Biochemist: The target is a bacterial Trm112 family protein: MHTKDLFYASLICPITRMPLKLMSQDQVQAINDKINHRAIVTLQKQTVTEIFTNGLTTEDGRYFYRIDDDIPILLPDEAMMES

The starting binder is a nanobody: QVQLVESGGGLVQPGGSLRLSCAASGSTLSPAKSGWYRQAPGKQRELVAHIIIGVGIEYADSVKGRFTISRDNAKNTVYLQMNSLKPEDTAVYYCNEKYLIGRTPDLPRARLYDSWGQGTQVTVSS

Co-folded model of the target and the binder:
Amino acid sequence: MHTKDLFYASLICPITRMPLKLMSQDQVQAINDKINHRAIVTLQKQTVTEIFTNGLTTEDGRYFYRIDDDIPILLPDEAMMES
Amino acid sequence: QVQLVESGGGLVQPGGSLRLSCAASGSTLSPAKSGWYRQAPGKQRELVAHIIIGVGIEYADSVKGRFTISRDNAKNTVYLQMNSLKPEDTAVYYCNEKYLIGRTPDLPRARLYDSWGQGTQVTVSS
């Protein structure tokens, strides 16, 4: 386990205030497949069209957040969800 | 537009120390990531150290234990303290900051924006 992985495990969802956890690559691929089928939206119901390589999710799997260049993008407007 | 200006480079003997500074000007944004890269003649630019805000600090293996990165947010300045310098550390050192730019009508999701300095020469030689 890398030091960054432990840090990411300490992060909190900006919408629900629930803990976040690092997505496995299988989880990322599953969401990316849904992105490619236009089945992922933002909180504002905009269709997410761009896939990602690393991310964080809530314990219940309701919200997803990108990690770009090791930076977690923890903005409510950037939260992704299944439509 | 943010401009980054490096300073503190120079000529130093092996075993010596230098402190590099990178001041951001024209800026109101706090960066998501601040770092130092270096490029020796004929080589590719390589990571030296970076701070990922809220995440942590990473160093290249070749500088661990000798270099320390830090940031003074009040001065919008990132520093690289270089100790126990070796001839292999000779390079142009570049400051880089990444800024998170939120979505706008013309930008359909938040994106990272890079800003780079012009570089400062560090030469370690007897």
């Amino acid at each position: 386990m890398h030091t960054k992985d432990l840090f990411y495990a300490s992060l909190i969802c900006p919408i629900t205030r629930m803990p976040l956890k690092l997505m496995s690559q299988d989880q990322v691929q599953a969401i990316n497949d849904k992105i490619n089928h236009r089945a992922i939206v933002t909180l504002q119901k905009q269709t997410v069209t761009e896939i990602f390589t690393n991310g964080l999710t809530t314990e219940d799997g309701r919200y997803f957040y990108r990690i770009d260049d090791d930076i977690p993008i923890l903005l409510p407007d950037e939260a992704m969800m299944e439509s | 537009q943010v401009q980054l200006v490096e300073s503190g480079g120079g000529l130093v003997q092996p075993g010596g120390s230098l402190r590099l500074s990178c001041a951001a000007s024209g800026s109101t944004l706090s960066p998501a990531k601040s770092g130092w890269y270096r490029q020796a003649p004929g080589k590719q630019r390589e990571l030296v150290a970076h701070i990922i805000i809220g995440v942590g600090i990473e160093y290249a293996d070749s500088v661990k234990g000798r270099f320390t990165i830090s940031r003074d947010n009040a001065k919008n300045t990132v520093y690289l303290q270089m100790n126990s310098l070796k001839p292999e550390d000779t390079a142009v050192y570049y400051c880089n900051e990444k800024y998170l730019i939120g979505r706008t009508p013309d930008l359909p999701r938040a994106r990272l924006y890079d800003s780079w300095g012009q570089g400062t020469q560090v030469t370690v030689s007897s």

Structural biologist: All structures and binding effects here are computed predictions, not experimental measurements.

Biochemist: Numbering each chain sequentially, the binder's CDR3 residue R109 forms salt bridges with target E50 and D68 and lies against target R66 despite their like charges. Is the R109→E variant predicted to strengthen or weaken binding?

Structural biologist: Predicted to weaken it greatly, so the starting design stays. No reliable pose emerges, but glutamate would presumably turn attraction to E50 and D68 into repulsion.

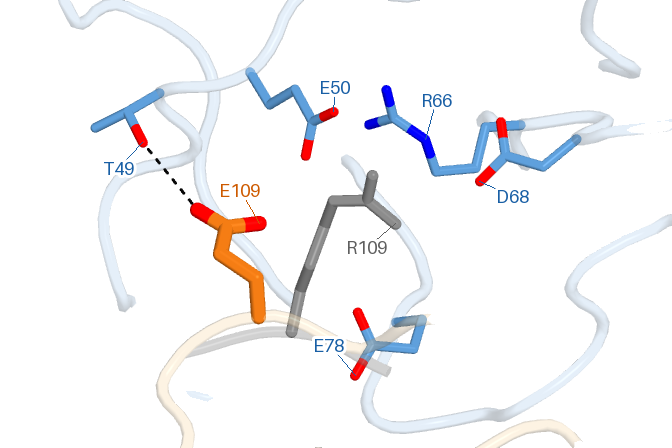
R109→E near target E50, R66 and D68, with the old side chain gray, the new one orange and target residues blue. Each close-up shows one of several predicted models, with close polar atoms joined by dashes; the text follows the consensus of the predictions, so the two can differ.

Biochemist: Next to R109, binder A110 touches target E78 and hydrogen-bonds to it through its backbone, while binder R111 pairs with target E50. What would you expect R109→N/A110→R/R111→H to do to binding?

Structural biologist: I would expect weaker binding. The binder cannot be placed with confidence. Losing the arginines facing E50 may be responsible, and a new one at 110 apparently doesn't compensate.

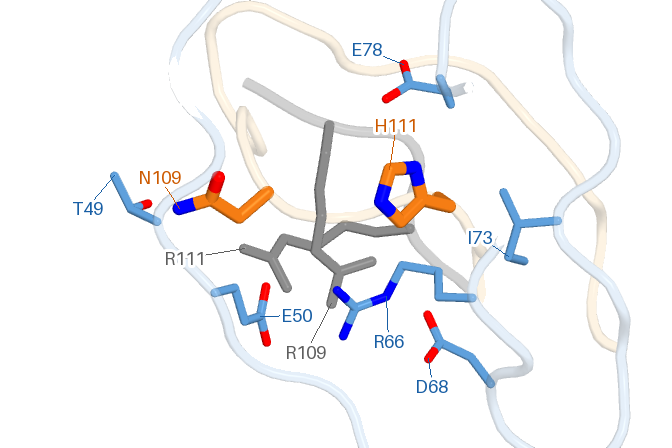
R109→N and R111→H, with target E50, R66, D68 and E78.

Biochemist: Binder A32, in CDR1, rests on target I71; binder I53 and I101 make no lasting contact. Can A32→V/I53→L/I101→V out-bind the best design so far?

Structural biologist: No, it is predicted to tie and isn't kept. V32 still meets I71. Binder L112 gains target I73, but the binder's I52 loses I71, V55 loses P72, and E58 loses its salt bridge to K4. These conservative mutations seem tolerated together.

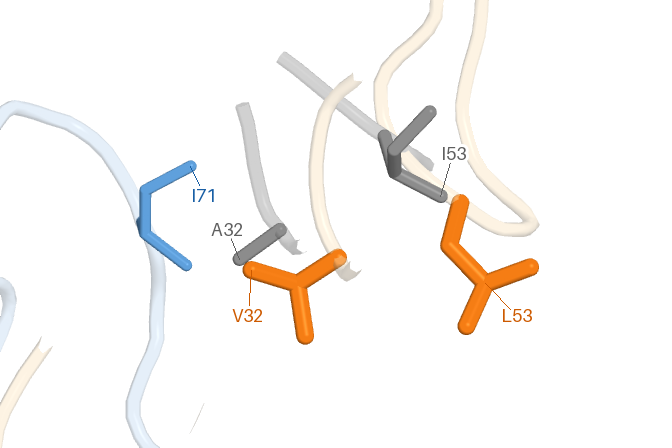
A32→V and I53→L, with target I71.

Biochemist: A32→Q/G54→N/R111→K changes the binder's contacts with target I71 and E50, plus a CDR2 glycine that grazes target F7. Is it predicted to strengthen or weaken binding?

Structural biologist: Neither; predicted binding stays about the same, so nothing carries forward. Q32 lies against I71, N54 brushes target F7 and L11, and K111 keeps the E50 salt bridge. That suggests either positive side chain can serve at 111.

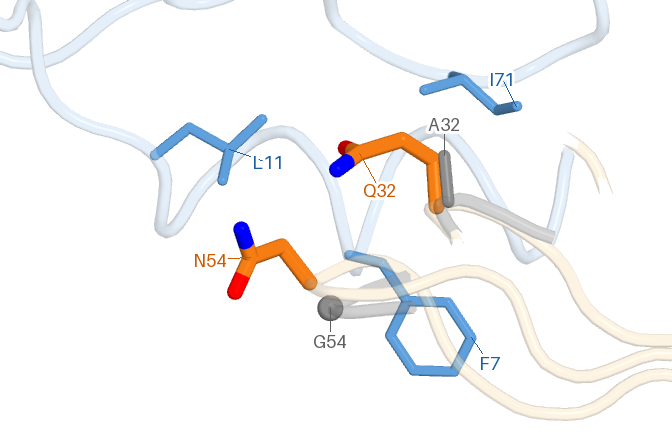
A32→Q and G54→N, with target F7, L11 and I71.

Biochemist: Binder K33 hydrogen-bonds to the backbone of target D69 and leans on I71. Binder R103 hydrogen-bonds to target Q46 and pairs with E78, which A110 also contacts. What should K33→Y/R103→L/A110→Q do?

Structural biologist: It is expected to weaken binding sharply, and gives no dependable pose. Removing positive charges that face an acidic surface is a plausible cause, though no single mutation can be blamed.

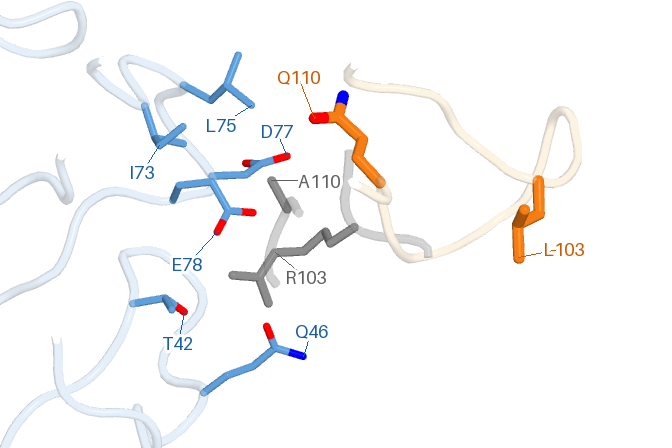
R103→L and A110→Q laid onto the earlier design's pose, near target Q46 and E78.

Biochemist: Binder L100 sits against the target's hydrophobic I73 and L75. Can L100→F/R103→K/R109→G, which also replaces two salt-bridging arginines, beat the best design so far?

Structural biologist: No, its predicted binding falls far short, and its placement is uncertain. Glycine cannot replace R109's bridges to E50 and D68, which fits the earlier losses involving 109, but the other mutations may contribute.

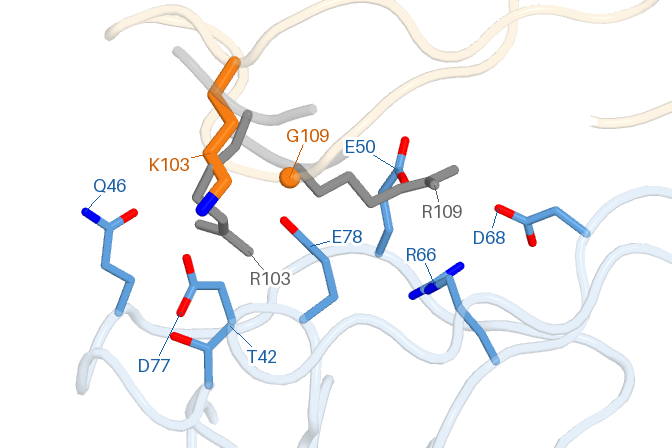
R103→K and R109→G, with target Q46, E50, D68 and E78.

Biochemist: Binder K98 forms a salt bridge with target D69, whose backbone K33 holds, while R103 reaches E78. Is K33→I/K98→H/R103→K predicted to strengthen or weaken binding?

Structural biologist: Predicted to weaken it greatly. With no trustworthy pose, I can only infer that the hold on D69 suffers: isoleucine's side chain cannot hydrogen-bond, and histidine is mostly uncharged.

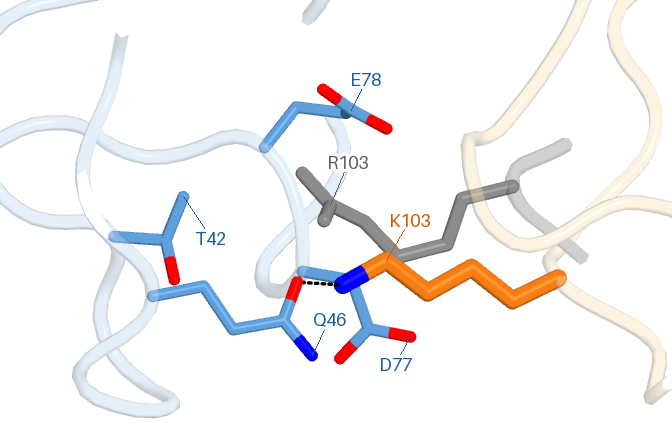
R103→K, with target T42, Q46, D77 and E78.

Biochemist: Binder V55 touches target K4, F7, Y8 and P72, and binder L112 lies along target D68, D69 and I71. What would you expect from V55→H/R111→G/L112→Y, which also replaces an E50 partner?

Structural biologist: Much weaker predicted binding, with no settled pose. Glycine gives up a salt bridge, and the larger, more polar rings may fit poorly where aliphatic side chains sat.

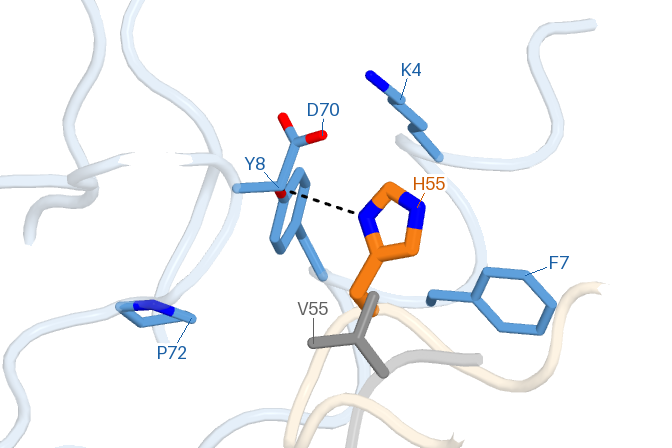
V55→H, with target K4, F7, Y8 and P72.

Biochemist: Can A32→V alone, at the binder's contact with target I71, out-bind the best design so far?

Structural biologist: No, the prediction is another tie, so alanine stays. Valine still touches I71, and binder E58 no longer sits near the like-charged target D70. As with glutamine, extra bulk at 32 seems to add nothing.

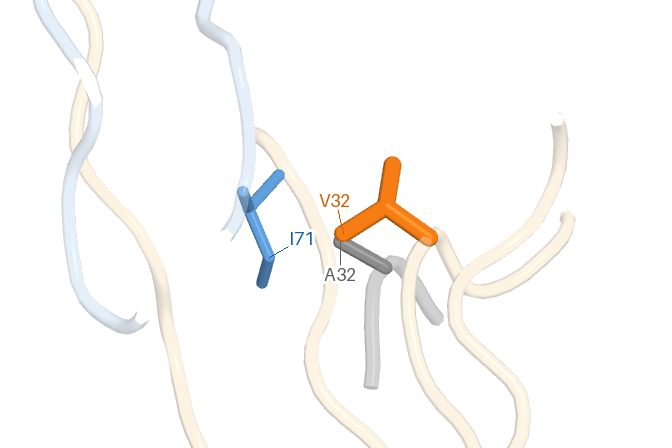
A32→V beside target I71.

Biochemist: V55→I/R103→H/R111→M enlarges the binder's valine near target F7 and replaces arginines paired with target E78 and E50. Is binding predicted to strengthen or weaken?

Structural biologist: Predicted to weaken. I55 keeps F7 and P72 but loses K4 and Y8, H103 touches E78 without a salt bridge, and M111 has no stable partner. Binder A110 gains a backbone hydrogen bond to target R66, while binder I52 loses I71. The missing charge pairs probably matter, though they aren't isolated.

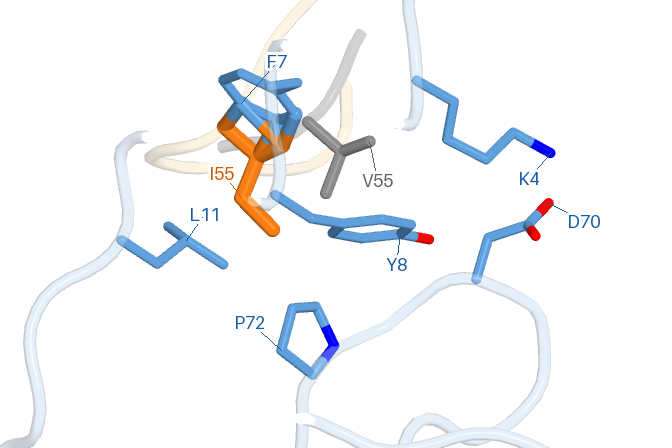
V55→I, with target K4, F7, Y8 and P72.

Biochemist: What would you expect of L100→D/R111→K/L112→I? The binder's L100 covers target I73 and L75, R111 pairs with E50, and L112 lines the loop around D69.

Structural biologist: A large drop in predicted binding, without a convincing pose. Lysine at 111 appeared tolerable earlier, so suspicion falls on aspartate facing a hydrophobic patch, or the altered branching at 112.

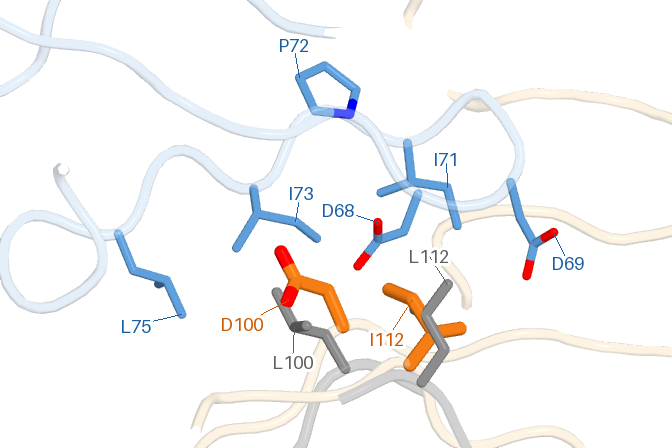
L112→I and L100→D, with target D68, D69, I71, I73 and L75.

Biochemist: Binder E58 pairs with target K4, G54 skims F7, and L112 lines that same loop. Can G54→F/E58→W/L112→P out-bind the best design so far?

Structural biologist: No, it is predicted to fall short. F54 only grazes target L11, W58 trades K4 for target T3, and P112 keeps the loop contacts, while binder L100 loses L75. The cost may lie in the lost salt bridge or in proline reshaping CDR3.

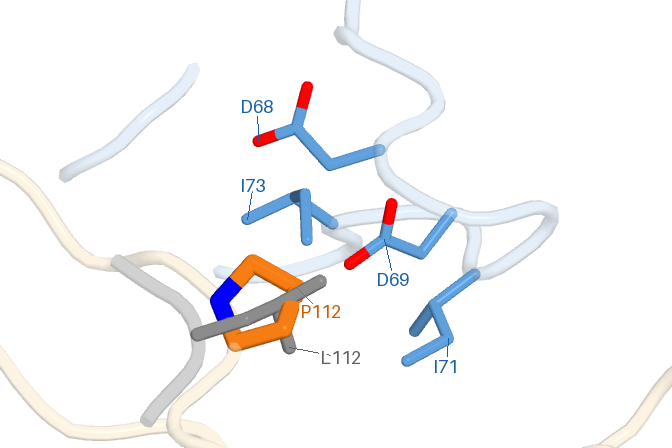
L112→P, with target D68, D69, I71 and I73.

Biochemist: Is L100→R alone, replacing the binder's leucine on target I73 and L75, predicted to strengthen or weaken binding?

Structural biologist: Predicted to weaken it. Arginine makes only glancing contact with target I71, P72 and I73. Together with the aspartate variant, this suggests the position needs hydrophobic packing rather than a charge of either sign.

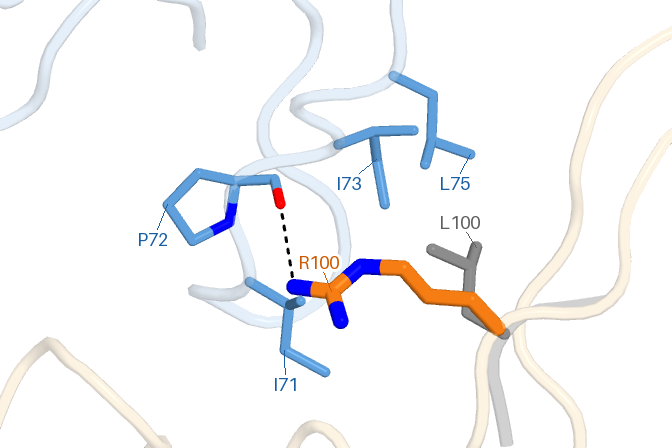
L100→R, with target I71, P72, I73 and L75.

Biochemist: Binder S30 in CDR1, and I53 and G56 in CDR2, have no consistent target contact. What would you expect S30→T/I53→L/G56→F to do?

Structural biologist: It is predicted to strengthen binding greatly, and becomes the best design so far. F56 settles against the target's helical T3, K4 and F7, L53 reaches target P72, and T30 stays unengaged. Binder V55 loses P72, and E58 its packing against K4. Newly buried hydrophobic surface likely outweighs those losses.

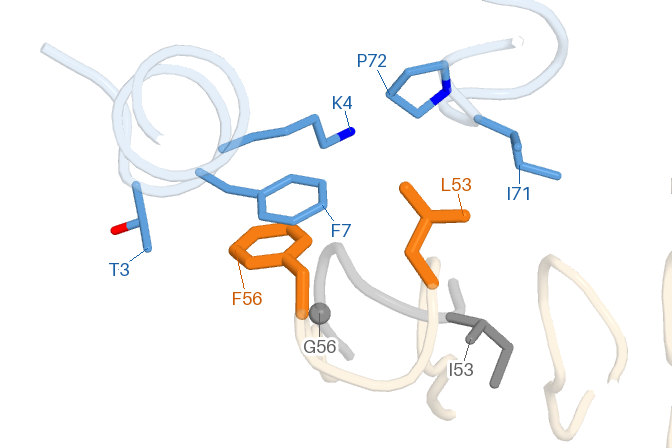
G56→F and I53→L, with target T3, K4, F7 and P72.

Biochemist: Can F56→G, which removes that ring from target T3, K4 and F7 but keeps binder T30 and L53, out-bind this new design?

Structural biologist: No, predicted binding falls short, so F56 stays. Glycine scarcely reaches F7, and L53 loses P72, although V55 picks up target Y8 and P72. This isolates a contribution from phenylalanine. It may also help position L53, which made no lasting contact in the earlier variant with G56 either.

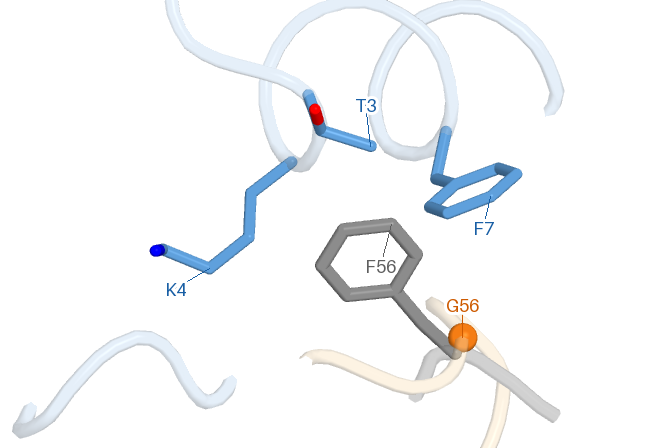
F56→G, with target T3, K4 and F7.

Biochemist: Binder G102, in CDR3, has no regular partner on the target. Is G102→E predicted to strengthen or weaken binding?

Structural biologist: Predicted to strengthen it, and the mutation is carried forward. E102 rests against target L75 without forming a salt bridge. Its methylene groups may extend the packing around L100, or replacing glycine may steady the loop.

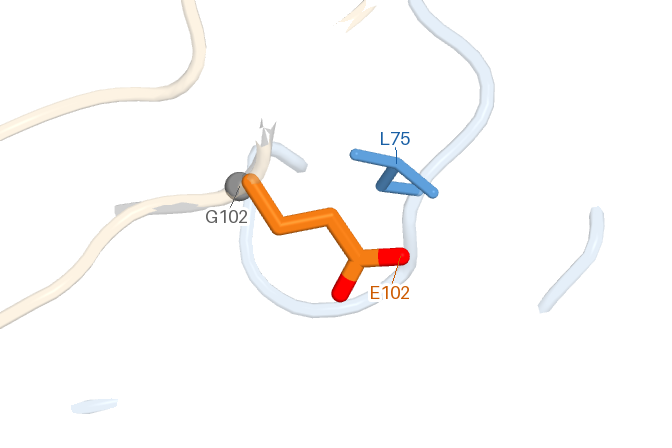
G102→E beside target L75.

Biochemist: What would you expect from L100→G/A110→G/R111→S, which shrinks binder residues contacting target I73, L75, E78 and E50?

Structural biologist: Far weaker predicted binding. G100 and S111 disengage, and G110 merely brushes target R66. Binder E102 loses L75, and R109 its bridge to D68. New packing of binder I101 on I73 and R109 on E50 apparently cannot offset losing both hydrophobic and charged contacts.

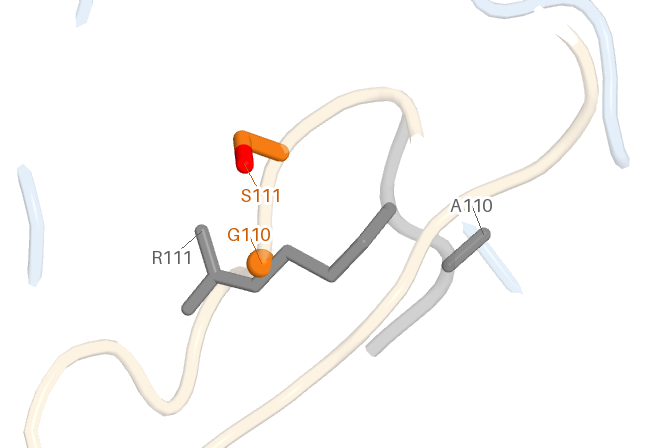
A110→G and R111→S, with the old binder laid onto the new pose.

Biochemist: Which design is best overall?

Structural biologist: The one carrying S30→T/I53→L/G56→F/G102→E, which has a confidently modelled interface and is predicted to bind far better than the start: QVQLVESGGGLVQPGGSLRLSCAASGSTLTPAKSGWYRQAPGKQRELVAHIILGVFIEYADSVKGRFTISRDNAKNTVYLQMNSLKPEDTAVYYCNEKYLIERTPDLPRARLYDSWGQGTQVTVSS

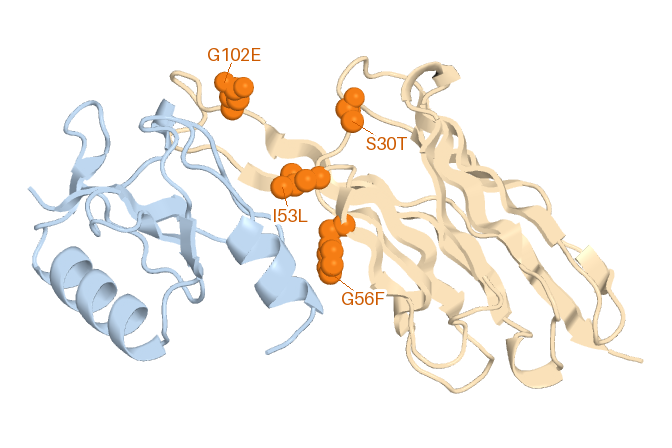
The final complex, with the target pale blue, the binder pale orange and side chains that differ from the start as orange spheres.

Biochemist: What does this target want from a binder?

Structural biologist: The predictions favor positive side chains facing its acidic residues: binder K33 at target D69 and D70, K98 at D69, R103 at E78, R109 at E50 and D68, and arginine or perhaps lysine at 111 for E50. Of these, only 109 is changed on its own. Binder E58 supplies the opposite charge for target K4.

They also favor hydrophobic packing: binder F56 on the target's N-terminal helix, L53 and V55 around F7, I52 and L112 on I71, and L100 on I73 and L75, with E102 alongside. Position 32 accepts alanine, valine or glutamine.

They argue against a negative charge at 109, a charged residue at 100, glycine at 56, and stripping side chains from the CDR3 positions that grip the target.